# Side-chain substitutions in a nanobody designed against a death-on-curing toxin

The target was a type II toxin-antitoxin system death-on-curing family toxin from Negativicutes.

Target sequence: MNYITLAMALEKHEYIIQVSGGLHGIVPDNQQHLESLLLFVQDDVYYPSFIEKLAFLTYMITKDHIFIDGNKRTAIAIGAYFMAINDYDDLIPRYMAEMENYVVWAMENRINRDDLIEKIGFIILDVEETEEFTLRIINKISDN

Starting nanobody, numbered sequentially along the chain: EVQLVESGGGLVQAGGSLRLSCVASGIDVERSFIAWYRQPPGNERDWVATISPNLTAYADSVKGRFTVSRDNAKNTLYLQMNSLEPEDTATYYCWDWRGDIWGQGTLVTVSS

In silico complex, binder last:
Amino acid sequence: MNYITLAMALEKHEYIIQVSGGLHGIVPDNQQHLESLLLFVQDDVYYPSFIEKLAFLTYMITKDHIFIDGNKRTAIAIGAYFMAINDYDDLIPRYMAEMENYVVWAMENRINRDDLIEKIGFIILDVEETEEFTLRIINKISDN
Amino acid sequence: EVQLVESGGGLVQAGGSLRLSCVASGIDVERSFIAWYRQPPGNERDWVATISPNLTAYADSVKGRFTVSRDNAKNTLYLQMNSLEPEDTATYYCWDWRGDIWGQGTLVTVSS
Repeated sequence: MNYITLAMALEKHEYIIQVSGGLHGIVPDNQQHLESLLLFVQDDVYYPSFIEKLAFLTYMITKDHIFIDGNKRTAIAIGAYFMAINDYDDLIPRYMAEMENYVVWAMENRINRDDLIEKIGFIILDVEETEEFTLRIINKISDN
Repeated sequence: EVQLVESGGGLVQAGGSLRLSCVASGIDVERSFIAWYRQPPGNERDWVATISPNLTAYADSVKGRFTVSRDNAKNTLYLQMNSLEPEDTATYYCWDWRGDIWGQGTLVTVSS
């Protein structure tokens, strides 16, 4: 399994900012945090599957304000690159399209880690969501 | 079921010290990615420090003043906070990836 380096992550962030605008750079307090995330994801005992590893990167980069700007877009770009270097190229379009809302809902605390893992599971396995999953997500994103 | 319970907060004068505890159940802190976060009054939750089996990491604003450690026998994480400043005033939380549940936190108030 091939992993995202710090250089790759910073390069993807710079590309996202260049294309879509915003402020460059890592939040000063979070430099070691990004490095720690990129090392921890490599632990196969704690993160046994590609699905869990992709979910970890997507979730943590989105929620922890790693970059000054563009965290949601950068999380998706880094996740897509992680897929590309691990032979999941054909599934990248689905991942990018379907994560657009999920990273927003994660940032807003409407969905949790397990929801994201299960969603990424449907994407990586290239299968439809179950009715039970879809109804659960609808309920969580509604302000009743 | 994963639970993390924070304790040890209180009122302290600037320059003082506190040690926070995070008691875990449902996970093994020795093998886990566990992080301390803090939420200042009226602000968003900020990352403070992380511990994993082979690495610790700190926010630049706390580096040199705060130390994260663990006691595997008690399945407990500690945050030792020294040279506290009013800017450190916040509710402190521990968080684990697998649990993804925030507890009540423990309030630290640093007076000038």

All structures and outcomes were computational predictions, and none came from an assay.

## 1. R31G and F33I

In the binder's CDR1, R31 grazed target V45 and Y46, while F33 rested against target F40 and F56. There was reason to expect that R31G with F33I would make binding much weaker. No reliable pose emerged. Lost aromatic packing was a possible cause, although the glycine could also have loosened the loop.

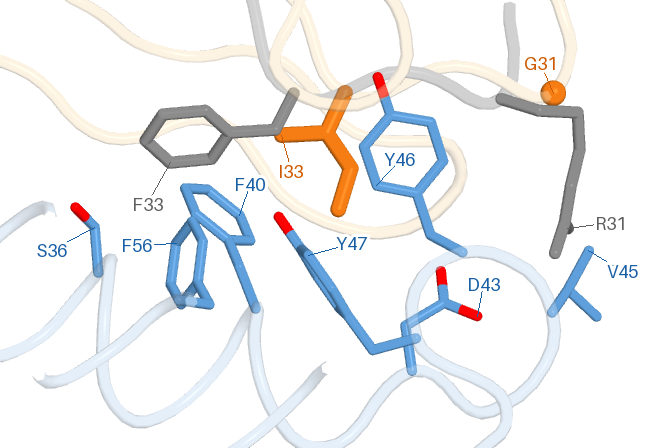
F33I and R31G near target F40, Y46 and F56, with old side chains gray, new ones orange and target residues blue. Each close-up shows one of several predicted models, with close polar atoms joined by dashes; the text follows the consensus of the predictions, so the two can differ.

## 2. L55Y, A57E and D100T

In CDR2, L55 lay against target S36, L39 and F40, and A57 against Q32. D100, in CDR3, hydrogen-bonded to target Y59 and the R113 backbone. For L55Y, A57E and D100T together, the computed call was much worse. The complex could not be modelled confidently, leaving crowding in CDR2 and loss of the aspartate as inseparable explanations.

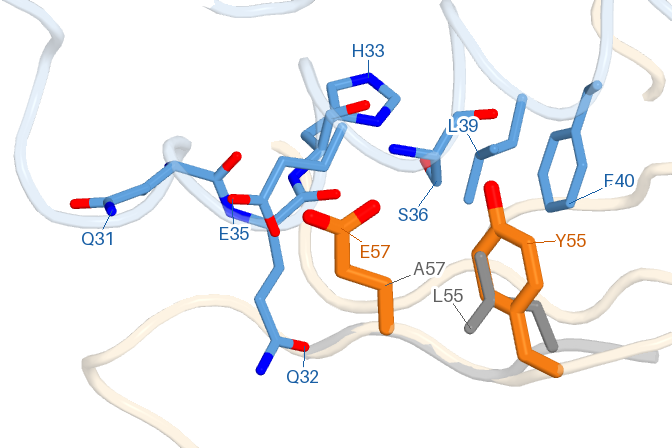
L55Y and A57E, laid onto the earlier pose, near target Q32, S36, L39 and F40.

## 3. W97I

CDR3 residue W97 touched target Y46, Y47, F56, Y59, M60 and R113. In the W97I variant, predicted recognition of the target was far poorer. No dependable pose was found, suggesting that, with these neighbouring binder residues, isoleucine could not replace the broad indole ring.

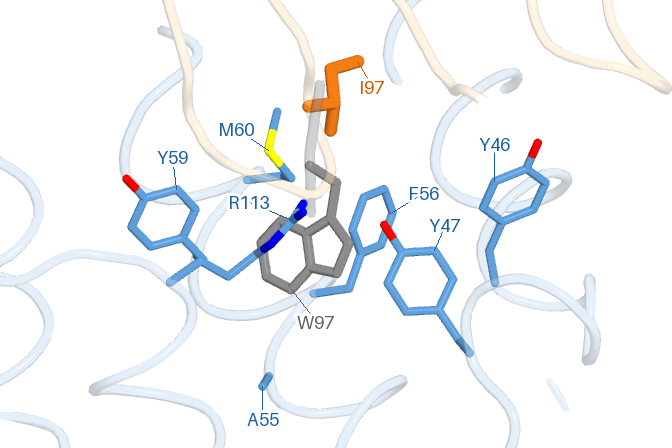
W97I among target Y46, Y47, F56, Y59, M60 and R113.

## 4. S52T

S52, in CDR2, sat against target F40. Under S52T, the interaction was predicted to be essentially unaffected. Threonine kept the contact, its extra methyl group apparently tolerated without benefit, and the starting design remained the current lead.

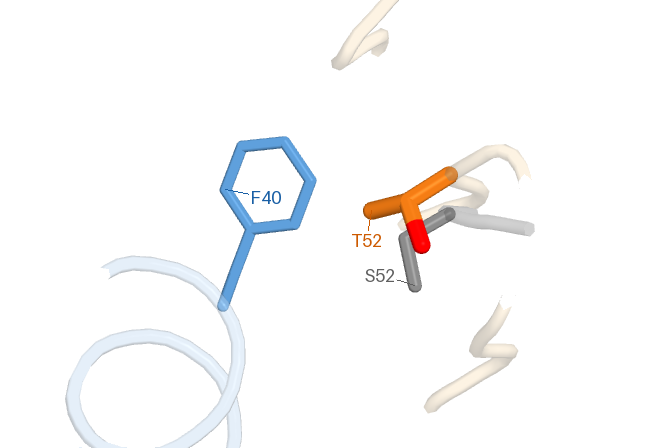
S52T beside target F40.

## 5. R98K and D100N

CDR3 residue R98 touched target Y46, formed a salt bridge with E52 and hydrogen-bonded through its backbone to R113. Binder D100 engaged target Y59 and R113. R98K with D100N was expected to make binding weaker. The mutant lacked a reliable pose. Lysine retained the positive charge, whereas asparagine removed a negative one near target R113, but neither substitution was isolated.

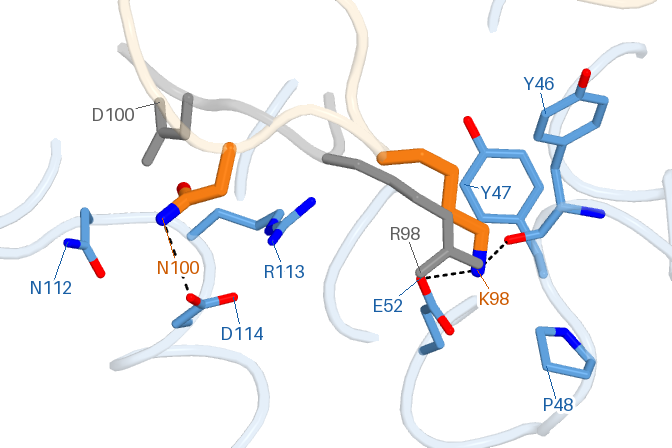
R98K and D100N near target Y46, E52 and R113.

## 6. T50S and R98V

T50, in CDR2, contacted target F40, while binder R98 reached target Y46, E52 and R113. The computed call on T50S with R98V was better, and this mutant became the current lead. S50 only brushed target H33 and S36, V98 kept the backbone bond to R113, and binder P53 gained contact with F40. The salt bridge was evidently dispensable, and the smaller side chains may have let the loops settle differently.

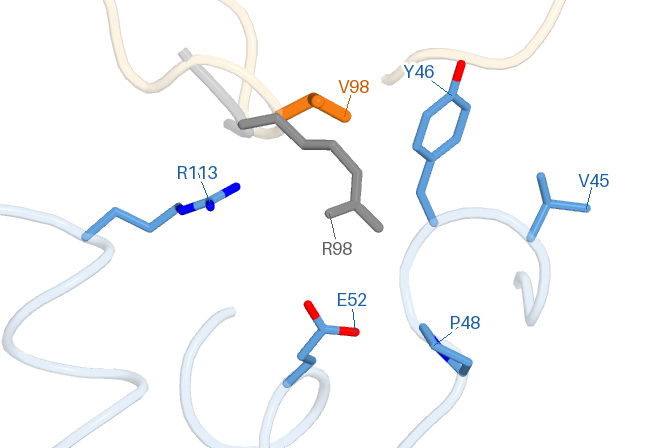
R98V near target Y46, E52 and R113.

## 7. W95Y

W95, in CDR3, leaned on target M60. In the W95Y variant, modelled recognition was poorer. Tyrosine still touched M60, and binder E44 and D60 gained hydrogen bonds to target H65 and Q32, respectively. However, binder R31, F33 and W47 lost their respective contacts with target Y46, L37 and D29, suggesting a shift that cost packing in this background.

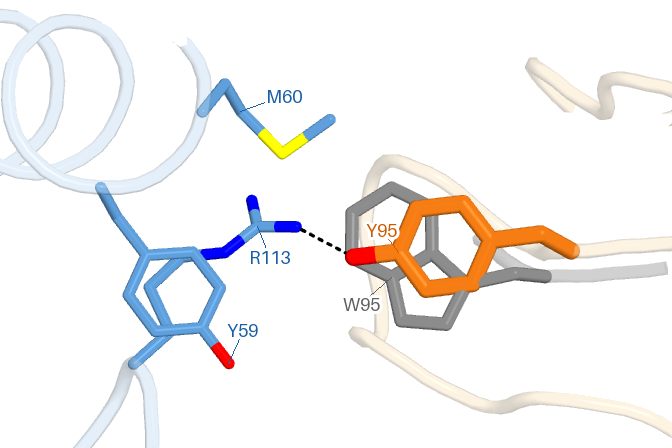
W95Y near target Y59, M60 and R113.

## 8. D28G, N54D and Y58F

D28, in CDR1, barely reached target Y46. In CDR2, N54 had no steady partner, and the Y58 backbone hydrogen-bonded to target Q32. Under D28G, N54D and Y58F, the interaction was predicted to be strongly disfavoured. No convincing pose remained. The earlier contacts did not explain this, since phenylalanine could supply the same backbone bond.

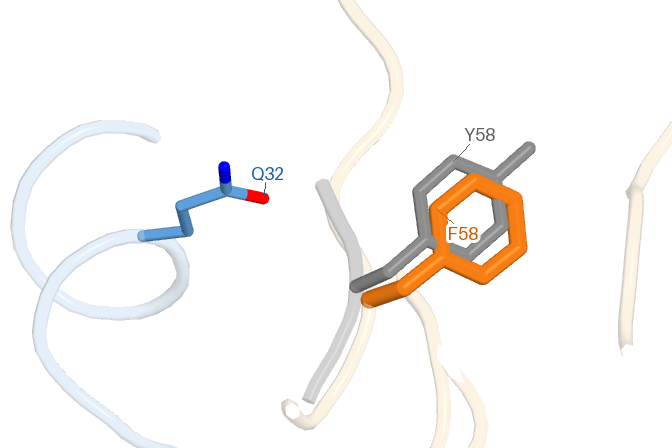
Y58F beside target Q32.

## 9. S52R, N54H and A57R

Within CDR2, S52 touched target F40, A57 touched target Q32, and N54 made no lasting contact. There was reason to expect weaker binding from S52R, N54H and A57R. The nanobody adopted a different pose, with both arginines forming salt bridges to target D87, R57 also pairing with D89, and H54 unengaged. The added positive charge probably drew it towards this acidic patch.

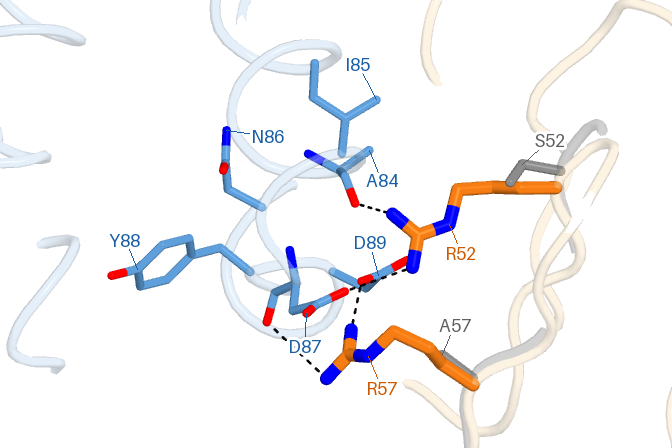
A57R and S52R near target A84, D87 and D89, with the old binder laid onto the new pose.

## 10. S32A, L55I and D100Y

Binder S32, in CDR1, skimmed target F40 and Y46, L55 met S36 and L39, and D100 hydrogen-bonded to Y59 and R113. For S32A, L55I and D100Y, the computed call was much worse. No trustworthy pose was obtained. Every replacement of D100 had accompanied a decline, which hinted at a need for its carboxylate, although none was made alone.

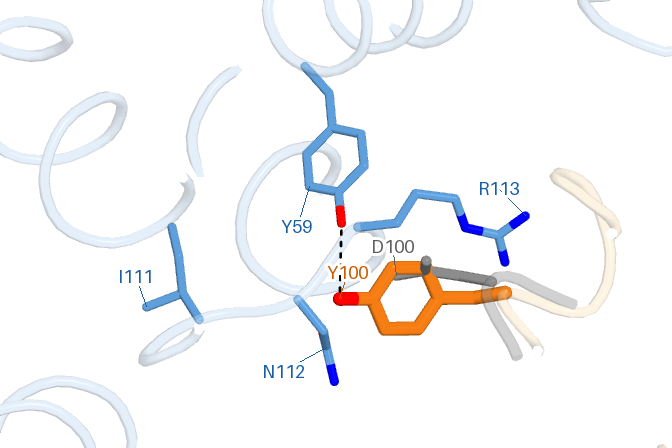
D100Y near target Y59 and R113.

## 11. F33Y, W95Y and W97I

Binder F33 contacted target L37 and F40, W95 contacted M60, and W97 spanned Y47, A55, F56, Y59 and R113. In the variant combining F33Y, W95Y and W97I, predicted recognition was better, and it became the current lead. Y33 kept its packing and hydrogen-bonded to target S36, Y95 hydrogen-bonded to R113, and I97 retained F56 and the backbone bond to R113. Framework Y37 also gained a bond to target H33.

W95Y and W97I had each been detrimental alone, so their effects evidently depended on context. Replacing both tryptophans may have allowed a repacking that brought the new hydroxyl groups within reach of partners.

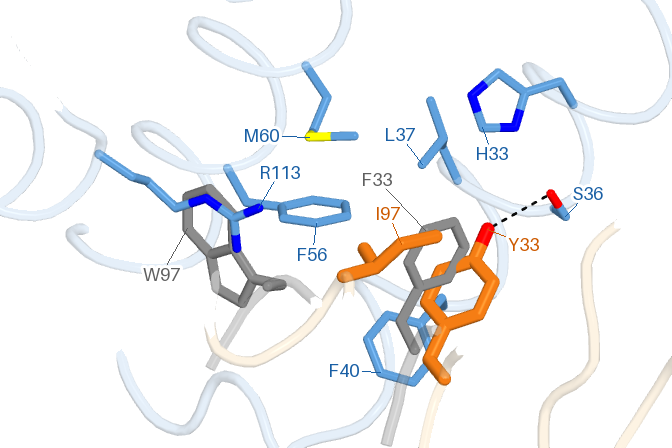
W97I and F33Y near target S36, L37, F40, F56 and R113.

## 12. Y33W, S50L and A59V

Binder Y33 hydrogen-bonded to target S36 and touched L37 and F40. In CDR2, S50 grazed target H33 and A59 met target D29. Under Y33W, S50L and A59V, the modelled interaction was heavily disfavoured. The pose was unresolved. All three substitutions added bulk, so crowding was plausible.

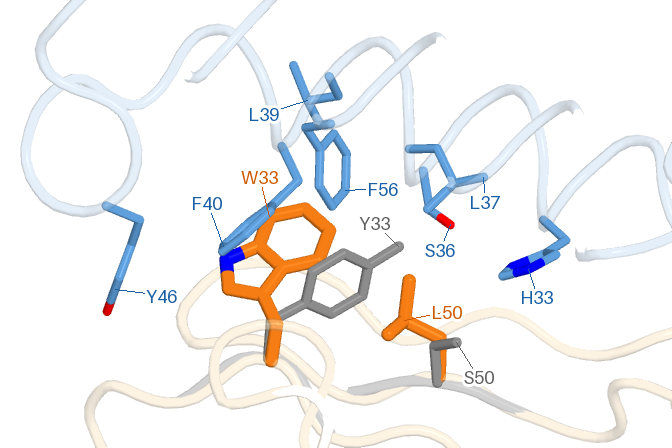
Y33W and S50L, laid onto the earlier pose, near target H33, S36, L37 and F40.

## 13. E30S

E30, in CDR1, had no steady contact with the target. E30S was expected to make binding stronger, and it was carried into the current lead. Serine made no steady contact either, but binder Y33 exchanged its hydrogen bond to target S36 for one to D43 and gained packing against Y46. The effect seemed indirect, perhaps through loop shape or reduced repulsion from the acidic target.

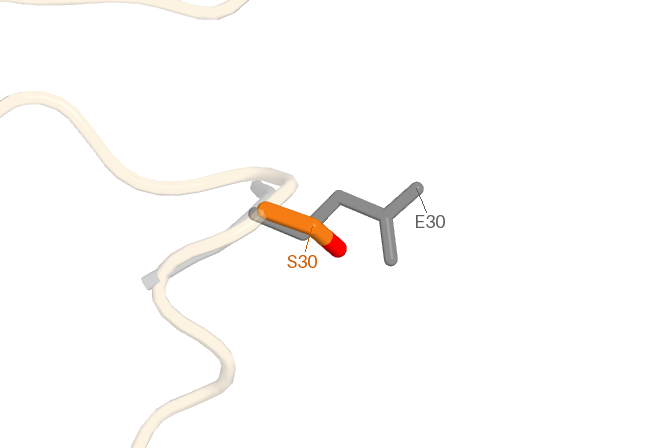
E30S, with no target residue close enough to be drawn.

## 14. A59I

Binder A59 rested against target D29. The computed call on A59I was much worse. Isoleucine still touched D29, but binder D60 now lay close to that like charge. Framework W47 lost contact with D29, and E44 lost its bond to target H65. The branched side chain probably disturbed a close fit that suited alanine.

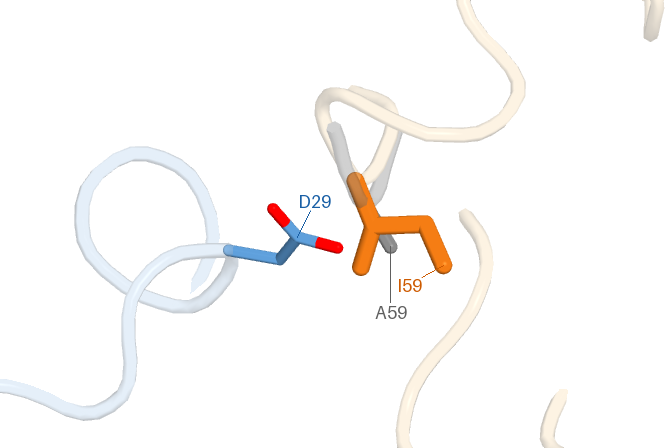
A59I beside target D29.

## 15. Y33I, S50R and S52A

Binder Y33 engaged target F40, D43 and Y46, while S50 and S52 both touched F40. In the variant with Y33I, S50R and S52A, predicted recognition was far poorer. The pose changed: I33 met target Y81, R50 formed salt bridges with D87 and D89, and A52 had no steady partner. As in mutant 9, a CDR2 arginine appeared to favour the acidic patch, although losing the aromatic ring could have contributed.

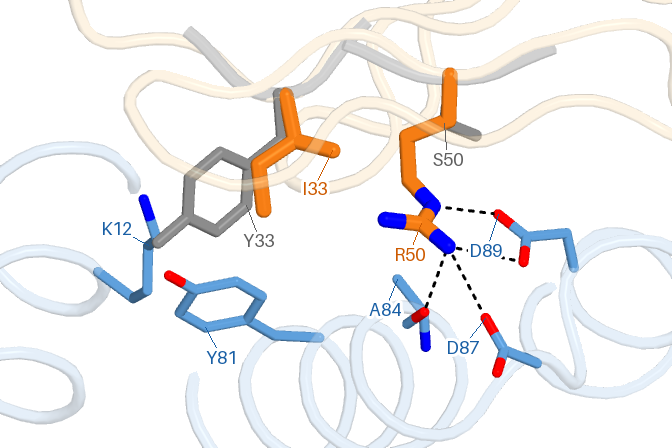
Y33I and S50R near target Y81, D87 and D89, with the old binder laid onto the new pose.

## 16. A57S and Y95W

Binder A57 contacted target Q32, and Y95 hydrogen-bonded to target R113. Under A57S with Y95W, the interaction was predicted to be strongly disfavoured. No reliable pose was produced. Tryptophan lacked the hydroxyl and may have suited position 95 only with its original neighbours, but an effect of the serine could not be excluded.

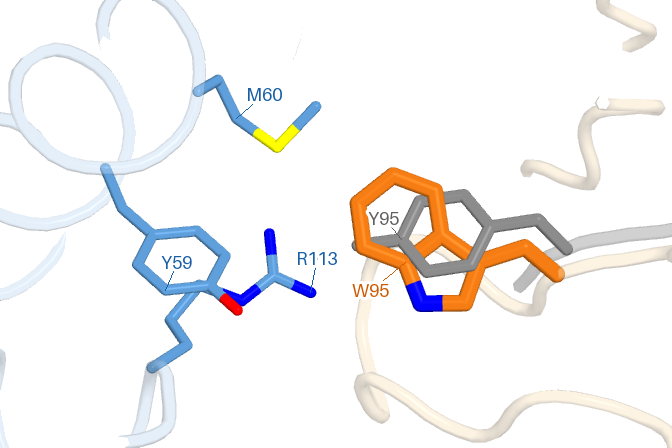
Y95W near target Y59, M60 and R113.

## 17. Y33F and V98R

Binder Y33 hydrogen-bonded to target D43 and lay against F40 and Y46, while V98 also touched Y46. There was reason to expect that Y33F with V98R would make binding much weaker. F33 packed against target S36, L37 and F40, and R98 engaged F40, Y46 and R113 without regaining its salt bridge. Binder S52 and L55 lost contact with F40. Losing the D43 bond and inserting a long side chain beside F40 may both have mattered.

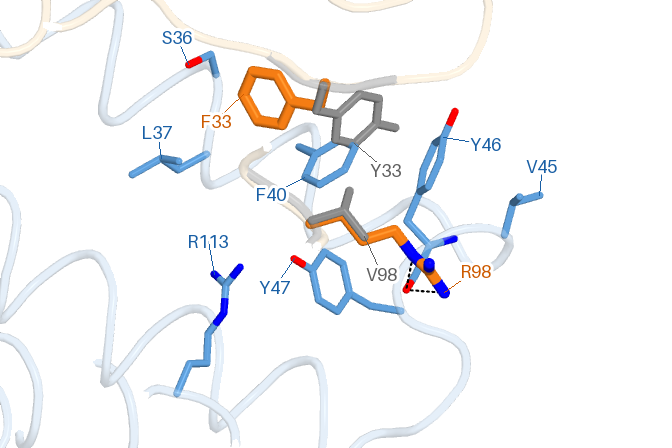
V98R and Y33F near target S36, L37, F40, Y46 and R113.

## What the predictions favoured

Mutant 13 was the best design overall, carrying E30S, F33Y, T50S, W95Y, W97I and R98V. Its interface was modelled confidently, and its predicted binding was far better than that of the starting nanobody.

Final sequence: EVQLVESGGGLVQAGGSLRLSCVASGIDVSRSYIAWYRQPPGNERDWVASISPNLTAYADSVKGRFTVSRDNAKNTLYLQMNSLEPEDTATYYCYDIVGDIWGQGTLVTVSS

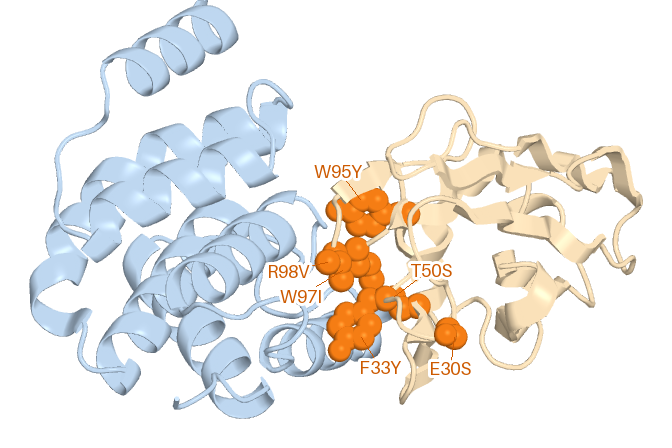
The final complex, with the target pale blue, the binder pale orange and side chains differing from the start as orange spheres.

The predictions favoured covering the target's aromatic F40, Y46 and F56 with binder Y33, I97 and V98, supported at F40 by L55 and small residues at 50 and 52. Polar partners anchored this packing: binder Y33 bonded to target D43, Y95 and the I97 backbone to R113, and D100 to Y59. Y95 and I97 were favoured only when introduced together with Y33.

Framework Y37, E44 and W47 held target H33, D64 and H65, while binder residues 57 to 61 followed target Q32 and D29, largely through backbone bonds and compact alanines. Serine was preferred to glutamate at binder position 30.

The clearest substitution to avoid was a bulky residue at binder position 59. On the weaker evidence of combined substitutions, the predictions also argued against replacing D100, losing the tyrosine at 33, or placing arginine in CDR2, which accompanied a move to target D87 and D89.